# Editing an antibody Fv against a Chloroflexota polysaccharide biosynthesis protein

The target was a polysaccharide biosynthesis protein from Chloroflexota, or possibly one domain of it.

Target sequence: MTEGKELRVLVILGEGGHTVEMIRLVDLLGPVYRYAYVVVKEESLSEQKIRIPGPIYRINRPQWKVEPRWKVALRYVRLTWQSMWILARARPQVILQSGPGLAVPLSLLGKLLGARVIYVENGARVRHPSLTGRIMYRFADLFFVQWPELQEHVFPNAIYAGMLHGGLGSSEKGDGA

Starting Fv: VH: QVQLVQSGAEVKKPGASVKVSCKASGYNIMFGVMHWVRQAPGQGLEWIGKIVPLLDVTHFNQKFEDRATLTVDRSTSTVYMELSSLRSEDTAVYYCAKIEGLGLAYWGQGTTVTVSS VL: DIQMTQSPSSLSASVGDRVTITCRTSGNTNSYLAWYQQKPGKAPKLLIYNTNILEDAVPSRFSGSGSGTDYTLTISSLQPEDFATYYCQHYGSSRFTFGGGTKVEIK

Backbone model:
Amino acid sequence: MTEGKELRVLVILGEGGHTVEMIRLVDLLGPVYRYAYVVVKEESLSEQKIRIPGPIYRINRPQWKVEPRWKVALRYVRLTWQSMWILARARPQVILQSGPGLAVPLSLLGKLLGARVIYVENGARVRHPSLTGRIMYRFADLFFVQWPELQEHVFPNAIYAGMLHGGLGSSEKGDGA
Amino acid sequence: QVQLVQSGAEVKKPGASVKVSCKASGYNIMFGVMHWVRQAPGQGLEWIGKIVPLLDVTHFNQKFEDRATLTVDRSTSTVYMELSSLRSEDTAVYYCAKIEGLGLAYWGQGTTVTVSS
Amino acid sequence: DIQMTQSPSSLSASVGDRVTITCRTSGNTNSYLAWYQQKPGKAPKLLIYNTNILEDAVPSRFSGSGSGTDYTLTISSLQPEDFATYYCQHYGSSRFTFGGGTKVEIK
Repeated sequence: MTEGKELRVLVILGEGGHTVEMIRLVDLLGPVYRYAYVVVKEESLSEQKIRIPGPIYRINRPQWKVEPRWKVALRYVRLTWQSMWILARARPQVILQSGPGLAVPLSLLGKLLGARVIYVENGARVRHPSLTGRIMYRFADLFFVQWPELQEHVFPNAIYAGMLHGGLGSSEKGDGA
Repeated sequence: QVQLVQSGAEVKKPGASVKVSCKASGYNIMFGVMHWVRQAPGQGLEWIGKIVPLLDVTHFNQKFEDRATLTVDRSTSTVYMELSSLRSEDTAVYYCAKIEGLGLAYWGQGTTVTVSS
Repeated sequence: DIQMTQSPSSLSASVGDRVTITCRTSGNTNSYLAWYQQKPGKAPKLLIYNTNILEDAVPSRFSGSGSGTDYTLTISSLQPEDFATYYCQHYGSSRFTFGGGTKVEIK
């Protein structure tokens, strides 16, 4: 039995707040799309929060600290390879992410392959943008902020959407607050 | 608090089109999923379709795919449902409804569309 | 599309009665099923989502159960305000489907 066309959505889960925000967004969209998730191998809690099942792909965190150039290059080769492998397997039409920085190569490569990239600046960023946000502001097809100060002073073309975790822009049942 | 306010009743002739508006307040319309449901007199609920502005996609009941159009205007926080090639069996009350989590928790007041010659 | 069959189409009951409404689906909904209440002249009201989770402010006399293709809504002790039409609704695919409705009338 063939349903109508199902959109393939790749969701990049980071750590802590990134994961909470992305899972909330997936829950708001509902169980109607073909979701796949990208998780960080070095962090184990994110995939436990997934409520709408889908394939899980794992990626290593590139080291952010200054290191010899050859070590940094090797880590980015691995990251690029992992990203291309994920894109070949998942074949996403949409990439959802809020960071962290490891999501940037995956998102940029995905966009080159025709995926729409949707970025939501982390809710912890009230007045000061993330580095990932500064990069993705130039390349995302839709760019959301959760605080009006970021739209007013840093990202004028961003969409102010309110908080994903309760508040004005979106809500989740049972939030209580 | 979330509120959905729909446009007023419409009377149309067969073959015409109708465009019903649903003005949303209390949330950012780009993060919501808006559904349209109709109910003919004395009949049950029939799902027409939905719009997902975050993903820039629409989905329709197969019955309406070639006649229905859903659009969103972020500046006015309004979703529009247009149904073309109207027939007498399209006479119904049309509702917009917002999904909250996994159910349609917020509903508009309804818009009566009457199709008669 | 998944077809939804509600039974009964109508029933008569007295205040205090236990009422059970069933919803049978043509395919597995993976528990993505909701129940709505509608009174004449008003928009539907969400009662239950995800088979058995009560919407906020819904009285505990309402409960839902089921899995696979068979689902039930139960009102443990019918109250005067519960006389209405009830609909099940599937939302586990990109296309939503409503059942035909069950009218609960006063005996």

All structures and outcomes were computer predictions, and none was checked by experiment.

## 1. H:L102→G

H:L102, in CDR-H3, grazed target residues D27 and P31. (H: and L: mark the binder's heavy and light chains, target residues have no prefix, and each chain is numbered sequentially.)

Glycine brought a large predicted gain, and this mutant became the template, the running best on which later edits were made. H:G102 had no stable contact, but H:N28 gained a hydrogen bond to the G162 backbone, H:M30 met A161 and H:F31 met L25. Removing the leucine may have let CDR-H1 settle closer.

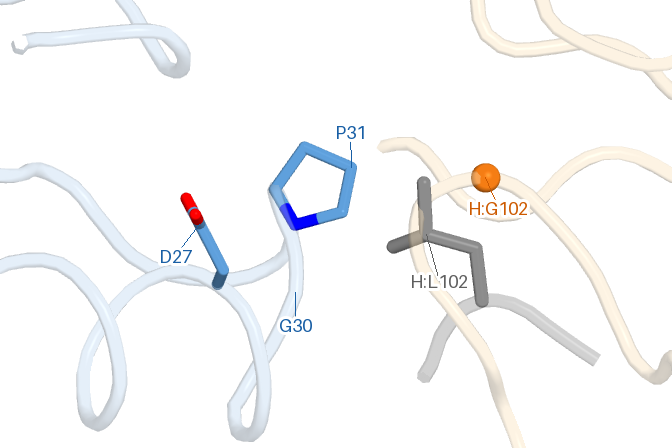
H:L102→G, with the old side chain gray, the new residue orange and target residues D27, G30 and P31 blue. Each close-up shows one of several predicted models, with close polar atoms joined by dashes; a bond that most other predictions lack is treated as absent in the text.

## 2. L:S94→T

The CDR-L3 serine lay in faint contact with V32 and Y33. Threonine caused a large predicted loss and was dropped. It only brushed K5, E6 and V32, while H:L54 lost L96 and H:R74 stopped packing against Y160. The branched side chain may have nudged the Fv, although these contacts hardly explained so large an effect.

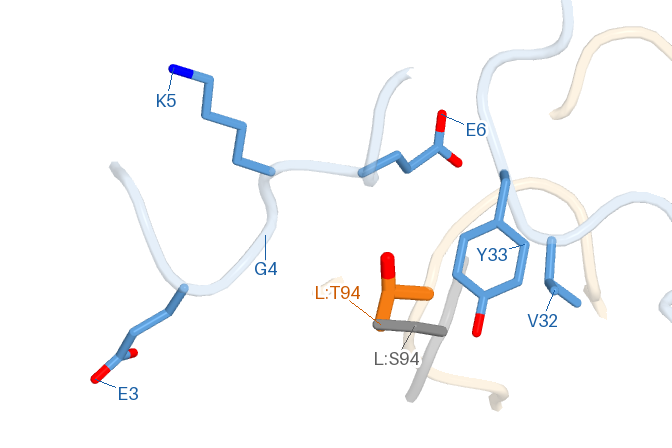
L:S94→T beside K5, E6, V32 and Y33.

## 3. H:V57→D and L:G92→Y

H:V57 in CDR-H2 skimmed T2, Y33 and R116, as L:G92 in CDR-L3 did P31 and V32. The pair gave a predicted loss, so the template stood. The aspartate hydrogen-bonded to Y33, and the tyrosine made only glancing contacts. The Fv shifted and H:L55 lost L29 and I118, which perhaps outweighed the new bond.

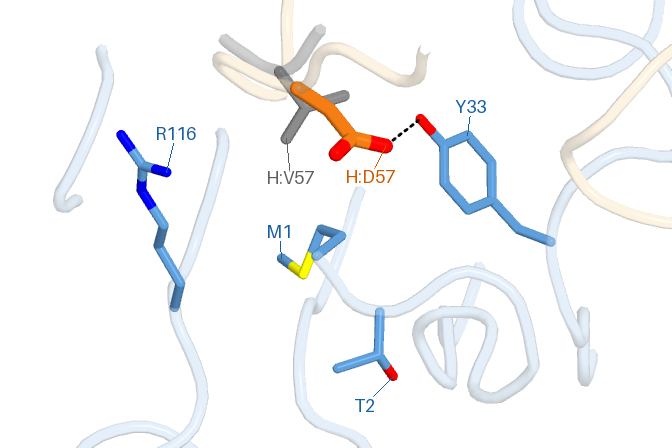
H:V57→D with T2, Y33 and R116.

## 4. H:P53→W and H:V57→N

Both edits lay in CDR-H2, where H:P53 grazed F144 and H:V57 brushed T2, Y33 and R116. A large predicted loss followed, and neither was kept. The mutant could not be placed reliably, leaving no contacts to interpret. Exchanging a rigid proline for bulky tryptophan might have distorted the loop, but that edit was never tested alone.

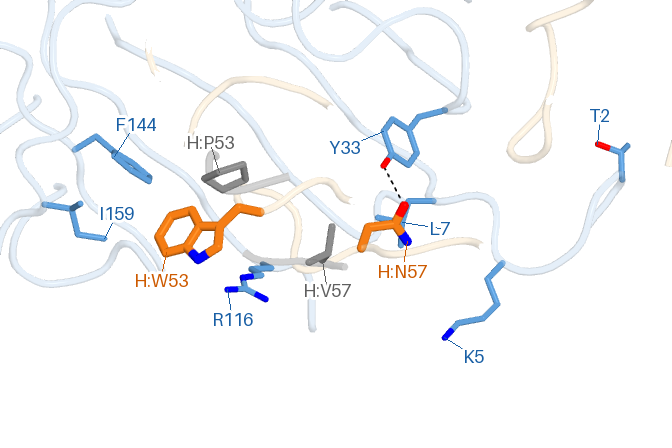
H:P53→W and H:V57→N with Y33, R116 and F144.

## 5. H:N28→K and L:S94→M

H:N28 in CDR-H1 hydrogen-bonded to the backbone of A161 and G162, while L:S94 lightly touched V32 and Y33. This mutant was set aside after a predicted loss. Lysine rested against G162 without those bonds, methionine lay against G4, K5 and E6, and H:R74 lost Y160. The added packing apparently did not repay the missing hydrogen bonds.

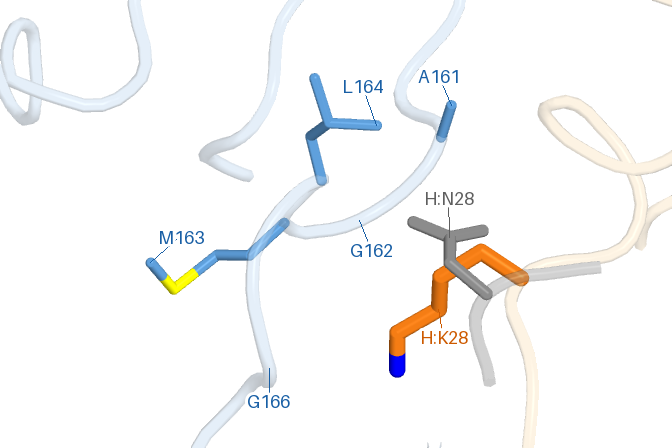
H:N28→K near A161, G162 and M163.

## 6. H:V57→D and L:S93→G

The valine near T2, Y33 and R116 again became aspartate, and a CDR-L3 serine that grazed V32 became glycine. The result was a predicted loss, leaving the template unchanged. Aspartate hydrogen-bonded to Y33, and the glycine backbone to that of P31. However, the binder moved, separating H:M30 from A161 and breaking the bond from H:N28 to G162. As in mutant 3, local bonds seemed to come at the expense of overall fit.

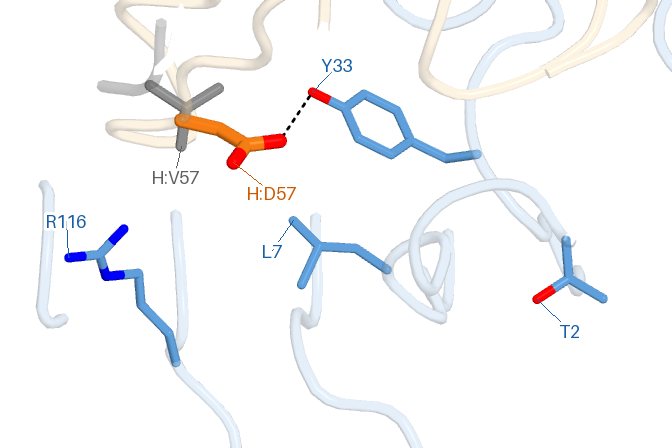
H:V57→D alongside L7, Y33 and R116.

## 7. H:N28→T and L:Y32→M

H:N28 bonded to the A161 and G162 backbone, and L:Y32 in CDR-L1 rested on P31. Replacing both produced a large predicted loss, and the template was retained. In an altered pose, threonine bonded to the M163 backbone, methionine met P53 and H:E100 formed a salt bridge with R24. Aromatic rings stack well on proline, so giving up that contact with P31 may have contributed.

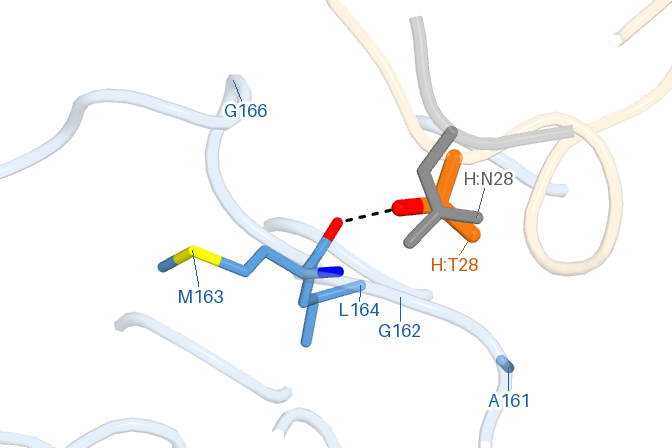
H:N28→T beside A161, G162 and M163.

## 8. H:F31→W and H:E100→S

H:F31 in CDR-H1 sat against L25, A161, M163 and L164, whereas H:E100 in CDR-H3 had no lasting partner. Together the edits yielded a predicted gain, and both entered the template.

As the pose adjusted, tryptophan kept the old contacts, reached V120 and F144, and hydrogen-bonded to the G162 and M163 backbone. Serine merely brushed K173 and D175. The indole, with its broad face and NH donor, plausibly suited this hydrophobic patch bordered by backbone, though this mutant could not separate the edits.

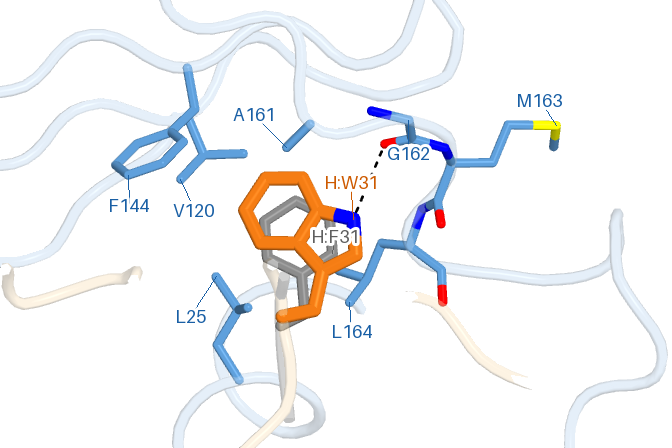
H:F31→W among L25, V120, F144, G162 and M163.

## 9. H:D56→E and H:S100→T

H:D56 in CDR-H2 just reached R116 and L142, and H:S100 just reached K173 and D175. The prediction was essentially unchanged, so neither edit was adopted. Glutamate formed a salt bridge with R116 and leaned on L142, while threonine met D175. The bridge may only have repaid the cost of desolvating and ordering a longer charged side chain.

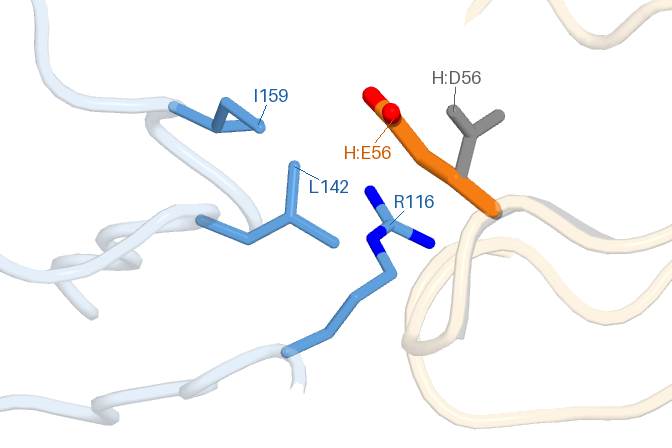
H:D56→E with R116, L142 and I159.

## 10. H:N28→E and H:V33→F

In CDR-H1, H:N28 now bonded to the A161 and M163 backbone, and H:V33 skimmed L28 and L29. A predicted loss ruled out the combination. Phenylalanine packed against both leucines, but glutamate lay on A161 and G162 without hydrogen bonds, and H:W31 lost its bond to M163. One possible reason was that a carboxylate, unlike an amide, cannot donate to backbone carbonyls.

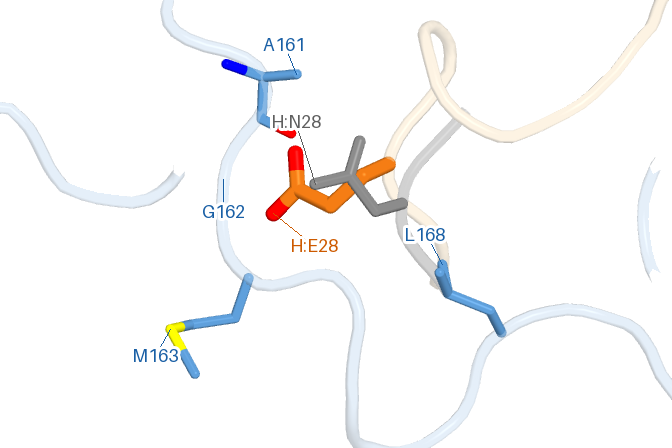
H:N28→E near A161, G162 and M163.

## 11. H:G26→L and L:S94→R

H:G26 in CDR-H1 made no consistent contact, while L:S94 hydrogen-bonded to E6 in this template. The mutant showed a predicted loss and was discarded. Leucine found no partner, and arginine bonded to the E3 backbone as the Fv shifted. H:L54 lost L96, and H:R74 its bond to Y160. Each larger residue tried at L:94 had accompanied a weakened Y160 contact, suggesting that bulk there disturbed the binder's seating.

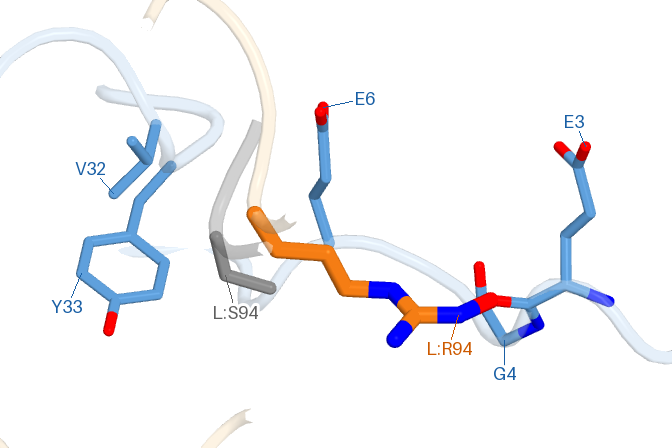
L:S94→R with E3, G4 and E6.

## 12. H:W31→F and H:D56→E

H:W31 contacted L25, V120, F144 and the A161–L164 loop, and H:D56 grazed R116 and L142. The predicted loss was large, and the template stayed. Glutamate again bridged to R116, but phenylalanine lacked the backbone hydrogen bonds and the contacts with V120 and A161. Since H:D56→E had been tolerated in mutant 9, removing the indole was the likelier cause.

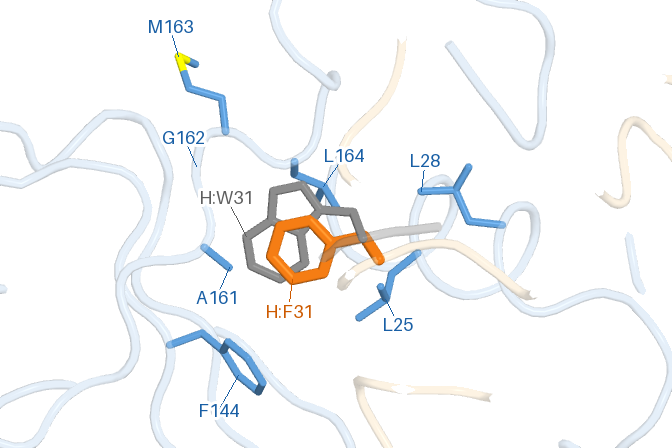
H:W31→F among L25, F144, M163 and L164.

## 13. H:W31→I and L:Y91→W

These edits replaced the tryptophan spanning L25, V120, F144 and the A161–L164 loop, and a CDR-L3 tyrosine resting on P31. They led to a large predicted loss and went no further. L:W91 still met P31, whereas isoleucine retained only A161. The smaller side chain, with no donor, was probably the main problem, though it was not tested separately.

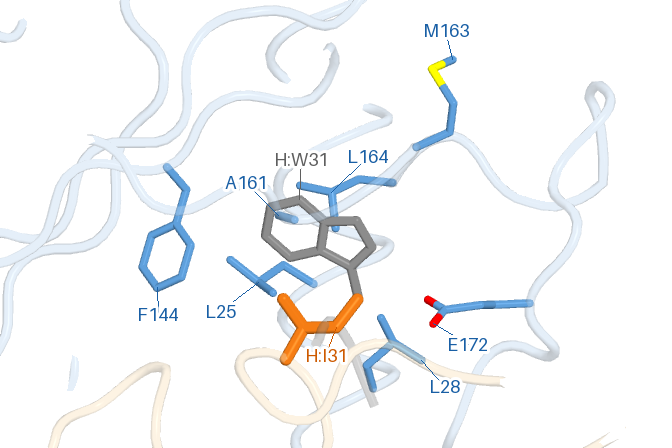
H:W31→I with L25, F144, A161 and L164.

## 14. H:L55→D and L:Y32→P

H:L55 in CDR-H2 nestled against L29, Y33 and I118, its backbone bonding to R116, and L:Y32 lay on P31. This mutant suffered a large predicted loss and was not kept. No trustworthy model of the complex emerged. A charge among hydrophobic residues, a proline replacing the CDR-L1 aromatic ring, or both could have been responsible.

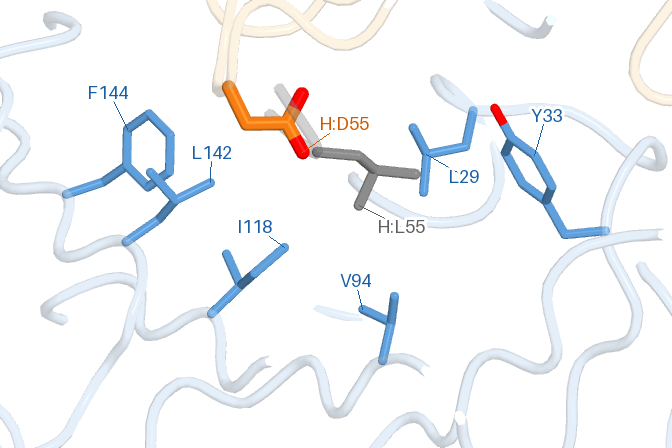
H:L55→D, overlaid on the template's pose, with L29, Y33 and I118.

## 15. H:L54→I

This CDR-H2 leucine contacted L25, L29, L96 and F144. Isoleucine made no appreciable difference to the prediction, so leucine remained. The new side chain exchanged L96 for I118 and kept the other partners, suggesting that the patch accepted either shape at this size and hydrophobicity.

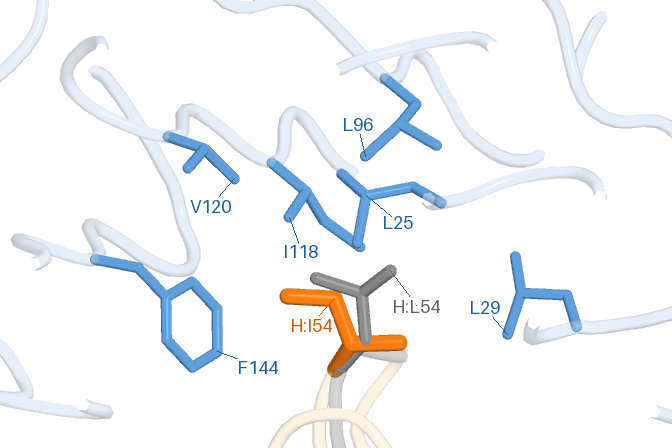
H:L54→I among L25, L29, L96, I118 and F144.

## 16. H:I99→Y and L:G92→Y

H:I99 in CDR-H3 had no persistent contact, and L:G92 brushed P31 and V32. A predicted gain carried both tyrosines into the template. H:Y99 reached L28 and G30, and H:V33 regained L29, although H:N28 lost its bond to A161. L:Y92 still only skimmed the surface. The longer reach at H:99 offered the likelier explanation, but neither edit was tested alone.

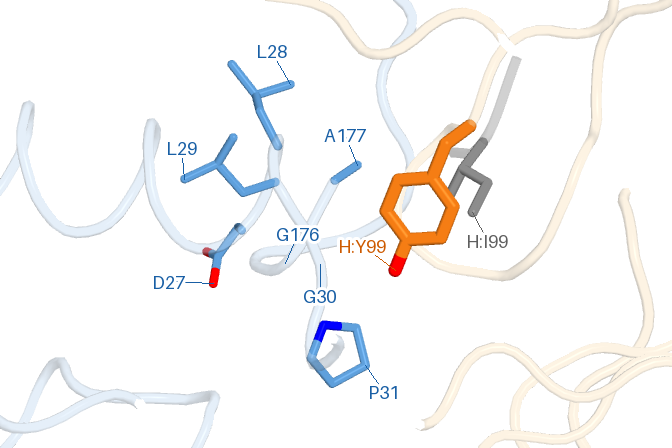
H:I99→Y beside L28, L29, G30 and P31.

## What the predictions favored

Mutant 16 was the best design overall, a large predicted gain over the start. It carried H:F31→W, H:I99→Y, H:E100→S, H:L102→G and L:G92→Y.

Final Fv: VH: QVQLVQSGAEVKKPGASVKVSCKASGYNIMWGVMHWVRQAPGQGLEWIGKIVPLLDVTHFNQKFEDRATLTVDRSTSTVYMELSSLRSEDTAVYYCAKYSGGGLAYWGQGTTVTVSS VL: DIQMTQSPSSLSASVGDRVTITCRTSGNTNSYLAWYQQKPGKAPKLLIYNTNILEDAVPSRFSGSGSGTDYTLTISSLQPEDFATYYCQHYYSSRFTFGGGTKVEIK

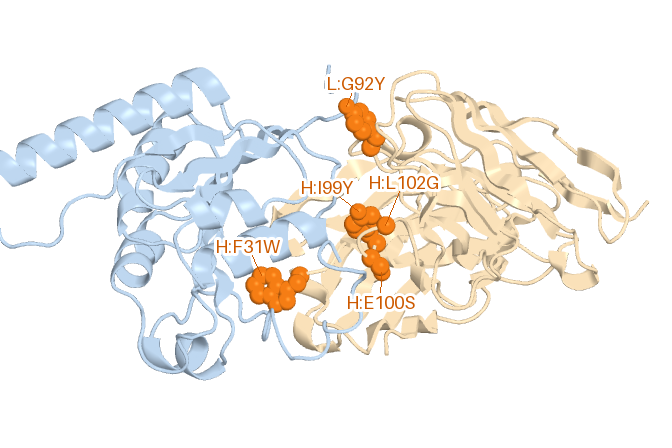
The final complex, with the target pale blue, the binder pale orange and side chains that differ from the start as orange spheres.

The modelled interface centred on the hydrophobic surface around L25, L29, I118, V120 and F144. There the predictions favored tryptophan at H:31, combining broad packing with hydrogen bonds to the target backbone, together with leucine or isoleucine at H:54 and leucine at H:55.

Around that core, the favored designs had asparagine at H:28 bonding to the target backbone, glycine at H:102, a small serine at L:94, and tyrosines at L:32 and L:91 against P31. The best also placed tyrosine at H:99 against L28 and G30. Its salt bridges, from H:K98 to E172 and L:E55 to K173, were never probed.

The predictions argued against shrinking H:31 or enlarging L:94. Less certainly, because the edits were paired, they disfavored aspartate at H:55 or H:57 and replacing H:N28, H:P53 or L:Y32. New polar contacts at the rim brought no predicted gain when they came with lost packing in the core.